Mutations in a minibinder directed at an actinomycete sulfurtransferase

Target, a sulfurtransferase from Actinomycetes (possibly a single domain): MGVNYMVVAMDPTQQMIDAEAFLQAAQRRWPGCQAVVEDPATHISDATVVSPPDAPPFSVIHFPDNRFITTDAHPQVAAEIAAWIRSLHPDPSLVLWYTDEGFTGHTVLTPGITPTQIDHQWVDHRDHDPYTEYPQYVY

Starting binder: RRLRLVAFLRYPADRAPPPLALLSSPGLAEREIDAAPDPDRPGGLSDEDFDRVQREAAEVIEEGDADSVLVRVNVGDHVFDYVFEPVD

Predicted starting complex, target first:
Amino acid sequence: MGVNYMVVAMDPTQQMIDAEAFLQAAQRRWPGCQAVVEDPATHISDATVVSPPDAPPFSVIHFPDNRFITTDAHPQVAAEIAAWIRSLHPDPSLVLWYTDEGFTGHTVLTPGITPTQIDHQWVDHRDHDPYTEYPQYVY
Amino acid sequence: RRLRLVAFLRYPADRAPPPLALLSSPGLAEREIDAAPDPDRPGGLSDEDFDRVQREAAEVIEEGDADSVLVRVNVGDHVFDYVFEPVD
């Protein structure tokens, strides 16, 4: 079973980036990537980026409410993707979390955060129950 | 006919995951199944049970008008939600 990470706008009234802007930014960040607009009749995602053929393989998947982006990237690359996503929206009031498929922890993606900081600031949910500590986001 | 996993969420059965809007998309069919915890894979499914998840997803697609599917797996006191969509 593969590892899946995600970047989530935790406030349901907020949005991080729309599909068109996401694909344009990805093409600048990964020249040679495959940028796909998904058909809303058949897909619940609306955009997919596939890594360039000469890079380690990964996909980044964007969803229509502009609150979720998922990736199957290896942890180091996933943190780079999360930092990149944060850099596209500089507004400090936007609450973005980087989390994993098991919801085993999270890092709050603050403006200017680096991949190293994402790893170092990971909050382990075994030590910090998110349903108790963040009831405004998870319930 | 090829499906890809686009999201996987694991959460306590008495809670809801943060991206609930994703799980209630109107084009998303749902199938619920049960599986036993795998002692060799805490937080995951055995290969056999994951193969079953993929078969359930394929069956839902074949039986209905939906092209994307949520397979919700009850695993002890947790729920594993697998969201699949087609690859063309």

All structures and all effects on binding described here came from computational predictions of the complex, and none was measured.

1. The first variant carried V87L, in the loop at the binder's C-terminus, where the valine had no persistent contact with the target. Predicted affinity was essentially unchanged, and the starting design remained the parent sequence. The leucine found no lasting partner either, so the extra methylene group probably had no target surface to cover.

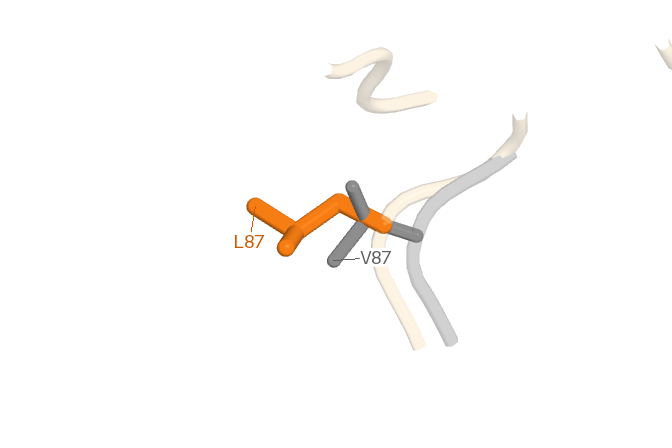
The binder mutation V87L is shown with the old side chain in gray and the new one in orange, while target residues, blue in the close-ups, are too distant to appear. These views use one predicted model apiece and draw its polar contacts as dashes; the text follows the consensus of the predictions, so the two can differ.

2. L28Q placed a polar amide at a binder loop position where leucine had rested against target I44. The mutation was predicted to weaken binding and was not retained. The glutamine still touched I44 and formed a hydrogen bond to the backbone of target P40, but the binder sat differently on the target. The new bond apparently did not compensate for the altered pose or for a poorer match to the hydrocarbon side chain of I44.

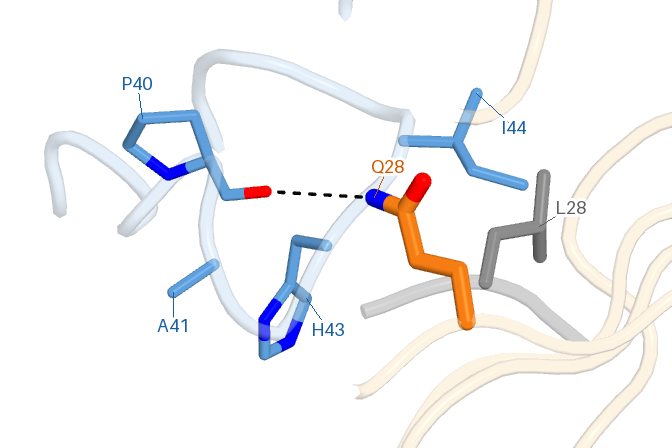
L28Q is shown near target P40, A41, H43 and I44, with the old binder superimposed on the new pose.

3. R4P/S68Y altered two binder strands. R4, in the first strand, had formed a salt bridge with target E38 and had both touched and hydrogen-bonded to target T48. S68, in the third, had hydrogen-bonded to the backbone of target T42. The calculation strongly disfavored the pair, and the parent sequence was kept. No reliable model of the complex emerged. Proline lacks both the charge of arginine and the backbone NH used in strand pairing, while tyrosine holds its hydroxyl much farther out than serine does, so either mutation could have been responsible.

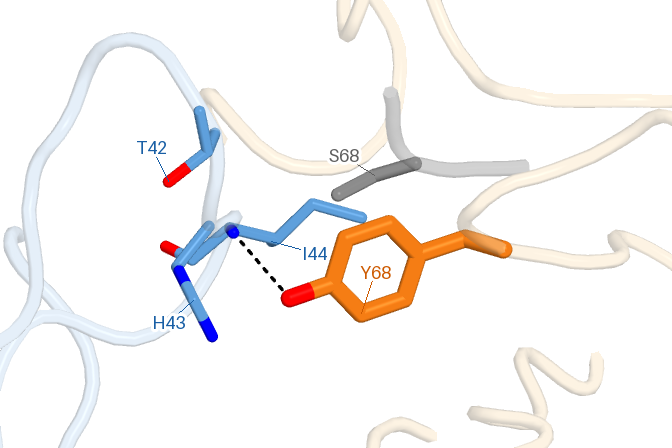
S68Y is shown beside target T42, H43 and I44.

4. The next variant combined F8W/E85M. Binder F8, in the first strand, had lain against target E101. Binder E85, in the fourth, had touched target H43 and hydrogen-bonded to the backbones of I44 and S45 and the side chain of S45, although it lay near the like charge of target E38. This variant was expected to be a much weaker binder and was discarded. Its placement on the target was uncertain. Methionine cannot reproduce the hydrogen bonds of a carboxylate, which offered one explanation, but the bulk of tryptophan may also have mattered.

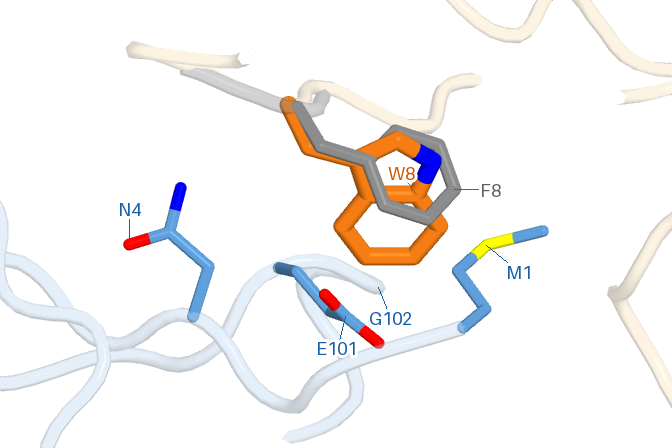
F8W is shown with target M1, N4, E101 and G102, after superposition of the variant on the parent pose.

5. A21L/Y82H changed two peripheral binder residues: A21, in the first helix, had only grazed target D65 and R67, and Y82, in the fourth strand, had no lasting target contact. The calculation was indifferent to the pair, and the parent sequence stood. Neither new side chain engaged the target consistently. Nearby, binder L23 gained contacts with target I44 and F63 as binder L22 lost them, and binder P18 parted from target F103. These exchanges may have roughly cancelled.

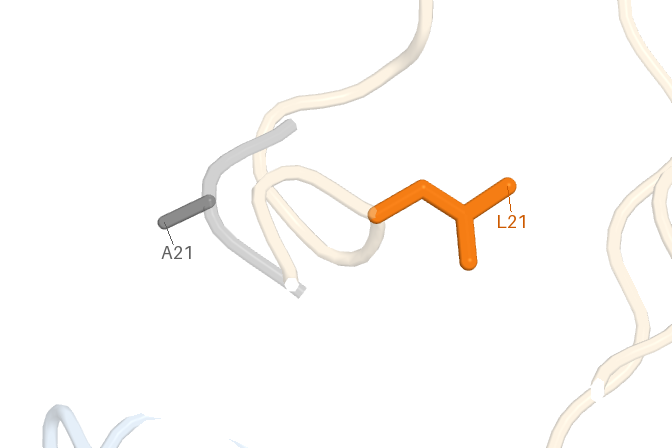
A21L is shown with the old binder superimposed on the new pose and no target residue near enough to draw.

6. S68T added a single methyl group to the binder serine that hydrogen-bonded to the backbone of target T42. Predicted affinity decreased sharply, and serine was retained. The model was too uncertain to assign new contacts. Threonine keeps the hydroxyl, but its branched side chain may have crowded the target loop or turned that group away from its partner. This sensitivity suggested that S68Y could have contributed to the result of variant 3.

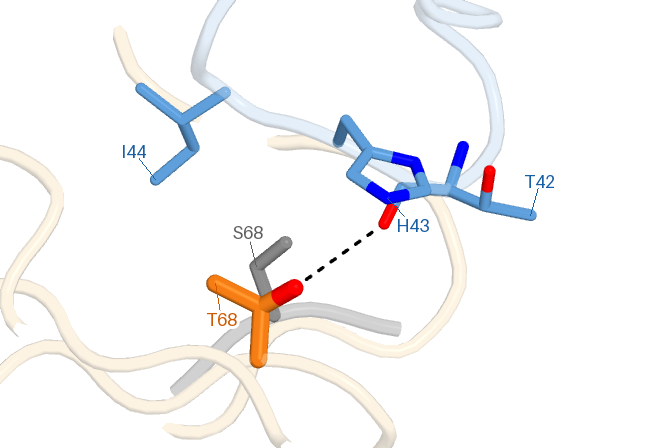
S68T is shown next to target T42, H43 and I44.

7. E85L, tested alone, replaced the binder glutamate that lay near target E38 and engaged the target loop from H43 to S45. It was predicted to diminish binding greatly and was not carried forward. No dependable pose was found. Leucine removed the like charge but also the side chain's ability to accept hydrogen bonds, and those bonds were probably worth more than any repulsion cost. The same loss could have accounted for variant 4.

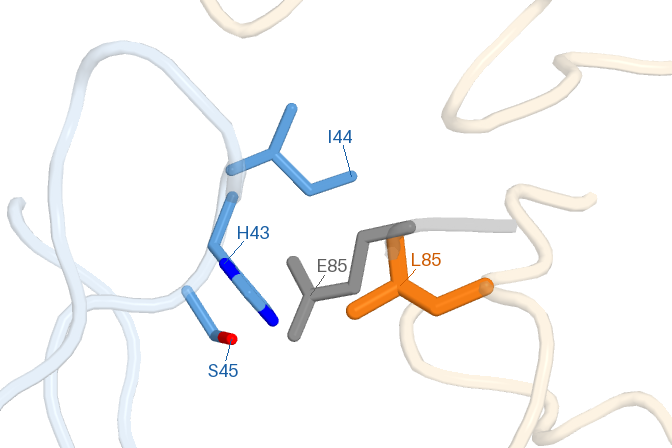
E85L is shown with target H43, I44 and S45.

8. R10N shortened and neutralized a first-strand binder residue that had touched target G102 and shared a backbone-to-backbone hydrogen bond with target E101. Predicted affinity stayed about level, so arginine remained. Asparagine preserved both interactions, probably because they depended little on the side chain. Elsewhere, binder L23 gained target F63 and F68 and binder F50 reached target M1, while binder L22 lost I44 and F63 and binder R4 lost its packing against T48.

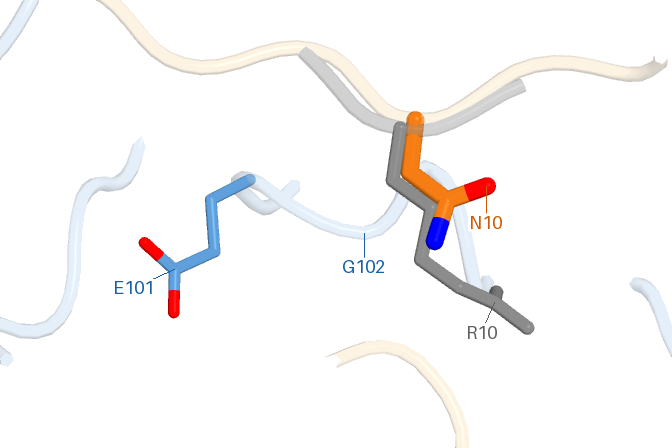
R10N is shown alongside target E101 and G102.

9. R15W introduced an indole ring into the loop after the binder's first strand, where arginine had leaned on target Y131. The mutation was heavily disfavored by the calculation and was dropped. The binder could not be placed with confidence, so contacts gave no explanation. A rigid ring may have been unable to fit where the flexible arginine had lain, even with an aromatic neighbor available.

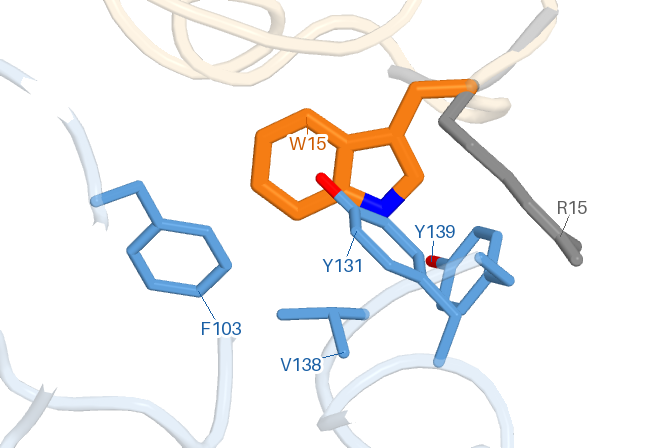
R15W is shown among target F103, Y131, V138 and Y139, with the variant superimposed on the parent pose.

10. L22K/E85R put positive charges at two binder positions. L22, in the first helix, had contacted target I44, F63 and F68, and E85 had hydrogen-bonded to target I44 and S45. The pair was predicted to weaken binding severely and was set aside. No trustworthy complex was obtained. Although arginine might in principle pair with target E38, it cannot replace glutamate as a hydrogen-bond acceptor, and lysine is poorly suited to a hydrophobic patch. The two effects could not be separated.

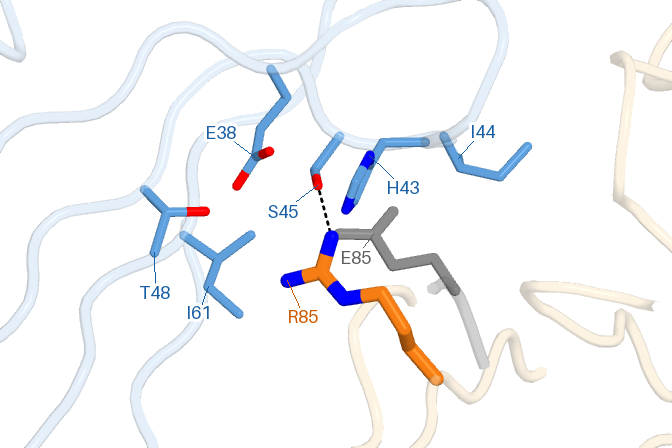
E85R is shown with target E38, H43, I44, S45, T48 and I61.

11. F8L/R15L substituted leucine for the binder residues that had rested on target E101 and Y131, respectively. Predicted affinity decreased, leaving the parent sequence in place. The contacts of the leucines could not be reliably modelled. Both were shorter than the residues they replaced and may have reached their partners less well, but neither was tested alone.

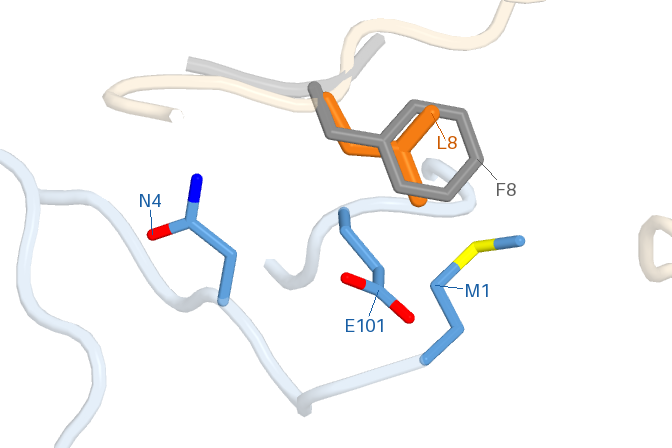
F8L is shown near target M1, N4 and E101, with the variant overlaid on the parent pose.

12. R15W/V83L again changed the binder arginine beside target Y131 and also enlarged a fourth-strand valine that had touched target I44. The variant was expected to be a weaker binder than the parent sequence and was not adopted. Its pose was again unresolved. The predicted loss was smaller than with R15W alone, but without a dependable structure this was thin evidence for any benefit from V83L.

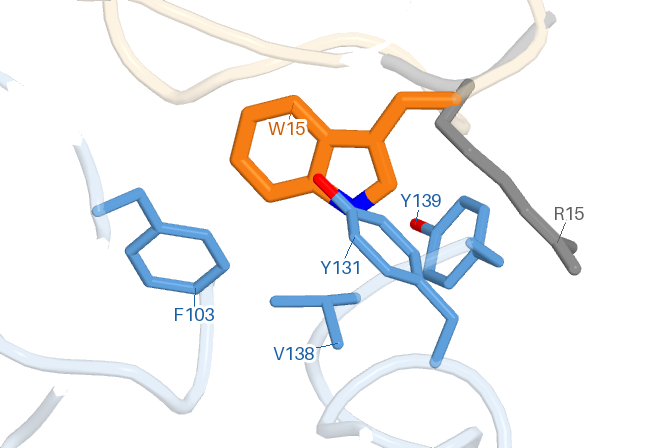
R15W in the double variant is overlaid on the parent pose, with target F103, Y131, V138 and Y139.

13. F8R/A21E introduced two charges into the binder, one where phenylalanine had lain against target E101 and one where alanine had just brushed target D65 and R67. The pair was predicted to strengthen binding, and this variant became the parent sequence. R8 kept the contact with E101, added a salt bridge to it and hydrogen-bonded to the backbone of target G2. E21 formed a salt bridge with R67, while binder L22 lost its contact with target I44. Charge complementarity was the likely source of the gain, although the share of each mutation was unknown.

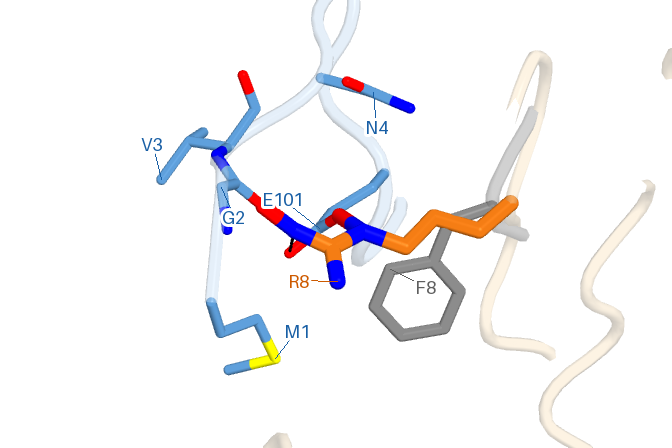
F8R is shown with target M1, G2, V3, N4 and E101.

14. In the new parent sequence, R4N replaced the binder arginine that paired with target E38, hydrogen-bonded to T48 and lay against T48 and I61. A large decrease in predicted affinity followed, and R4 was kept. The calculation yielded no credible pose. Asparagine can form hydrogen bonds, but it has no charge and probably lacked the reach to serve these partners. Loss of this arginine might therefore have sufficed to explain variant 3.

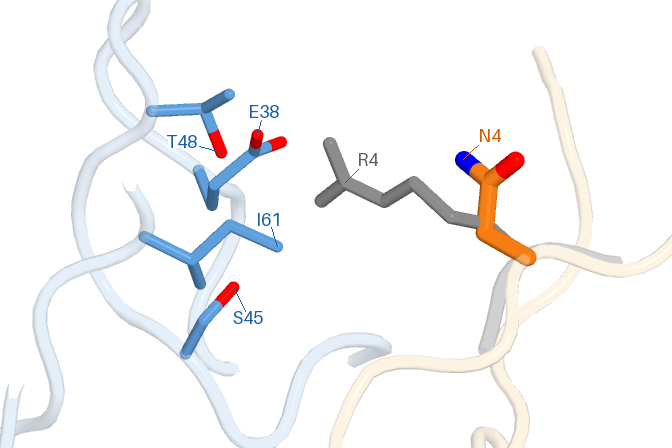
R4N is shown near target E38, S45, T48 and I61, with the variant superimposed on the parent pose.

15. P19F placed an aromatic ring in the binder's first helix, where proline had touched only target F68. The mutation was predicted to boost binding and joined F8R/A21E in the parent sequence. Phenylalanine contacted target M6, V8, F68, T99 and F103, apparently filling a largely nonpolar site that proline could not span. Binder R10 also gained packing and a salt bridge with target E101, and binder R15 paired with target D129. Binder P12 left target Y131, and the bridge between binder E21 and target R67 disappeared, suggesting that it was dispensable in this setting.

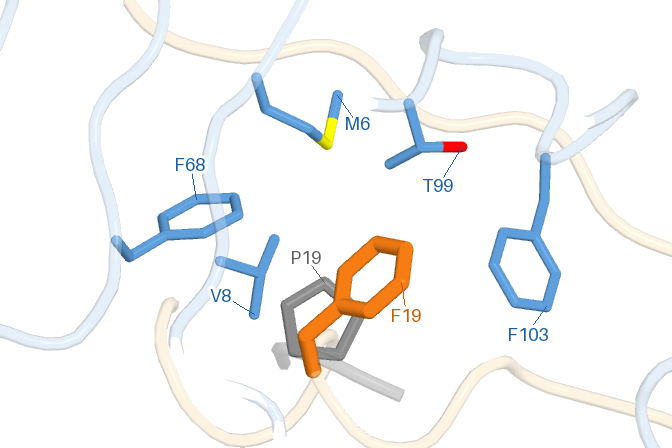
P19F is shown among target M6, V8, F68, T99 and F103.

16. R4H/P86L changed the binder arginine that engaged target E38 and T48, together with a fourth-strand proline that lay against target T42 and H43 and hydrogen-bonded to H43 through its backbone. The calculation disfavored the combination, and neither mutation was kept. H4 made only glancing contact with target T48, S59 and I61, and L86 scarcely reached H43. Binder P18 and F19 gained contacts with target F103 and M10, respectively, but binder R10 lost its packing and salt bridge with E101, and binder R15 its backbone hydrogen bond to Y131. Looser contact at either mutated site could have explained the result.

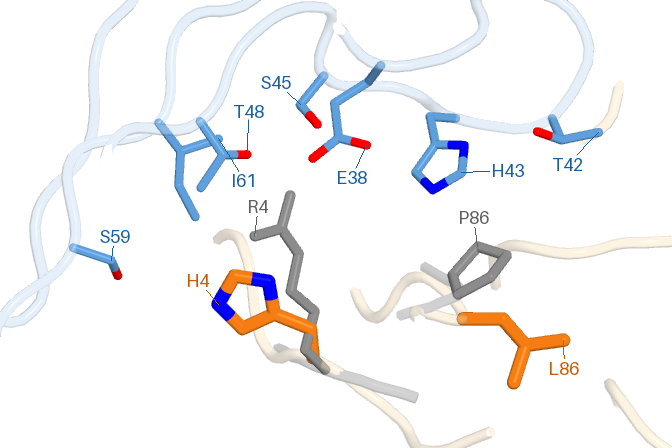
R4H/P86L is shown with target E38, T42, H43, S45, T48, S59 and I61.

The best design was variant 15, which carried F8R/P19F/A21E and was expected to be a much stronger binder than the starting design. Its interface was predicted with confidence.

Final binder: RRLRLVARLRYPADRAPPFLELLSSPGLAEREIDAAPDPDRPGGLSDEDFDRVQREAAEVIEEGDADSVLVRVNVGDHVFDYVFEPVD

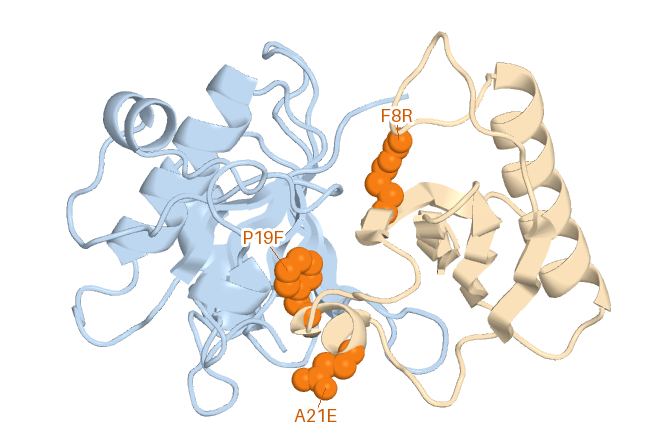
The final complex is shown with the target in pale blue, the binder in pale orange and the side chains that differ from the start as orange spheres.

For this target, the predictions favored a binder whose first strand made backbone hydrogen bonds from positions 6 and 10 to target T70 and E101, with long, positively charged side chains facing the target's acidic residues. Binder R4 paired with E38, R8 with E101 and R15 with D129. Every variant that replaced R4 or R15 was disfavored, whereas position 10 tolerated asparagine in the starting design. R8 was favored in company with E21, whose own salt bridge did not persist.

On the target's nonpolar surface, the calculations favored hydrophobic partners: phenylalanine at binder position 19 against M6, V8, F68, T99 and F103, supported in the model by leucines 22 and 23, and leucine rather than glutamine at position 28 against I44. The target loop from T42 to S45 was best served by precise polar contacts from a small serine at binder position 68 and a glutamate at 85, with P86 alongside. The changes to avoid, according to the predictions, were added bulk at 68, loss of the carboxylate at 85 even to relieve a like charge, a shorter side chain at 4 and tryptophan at 15.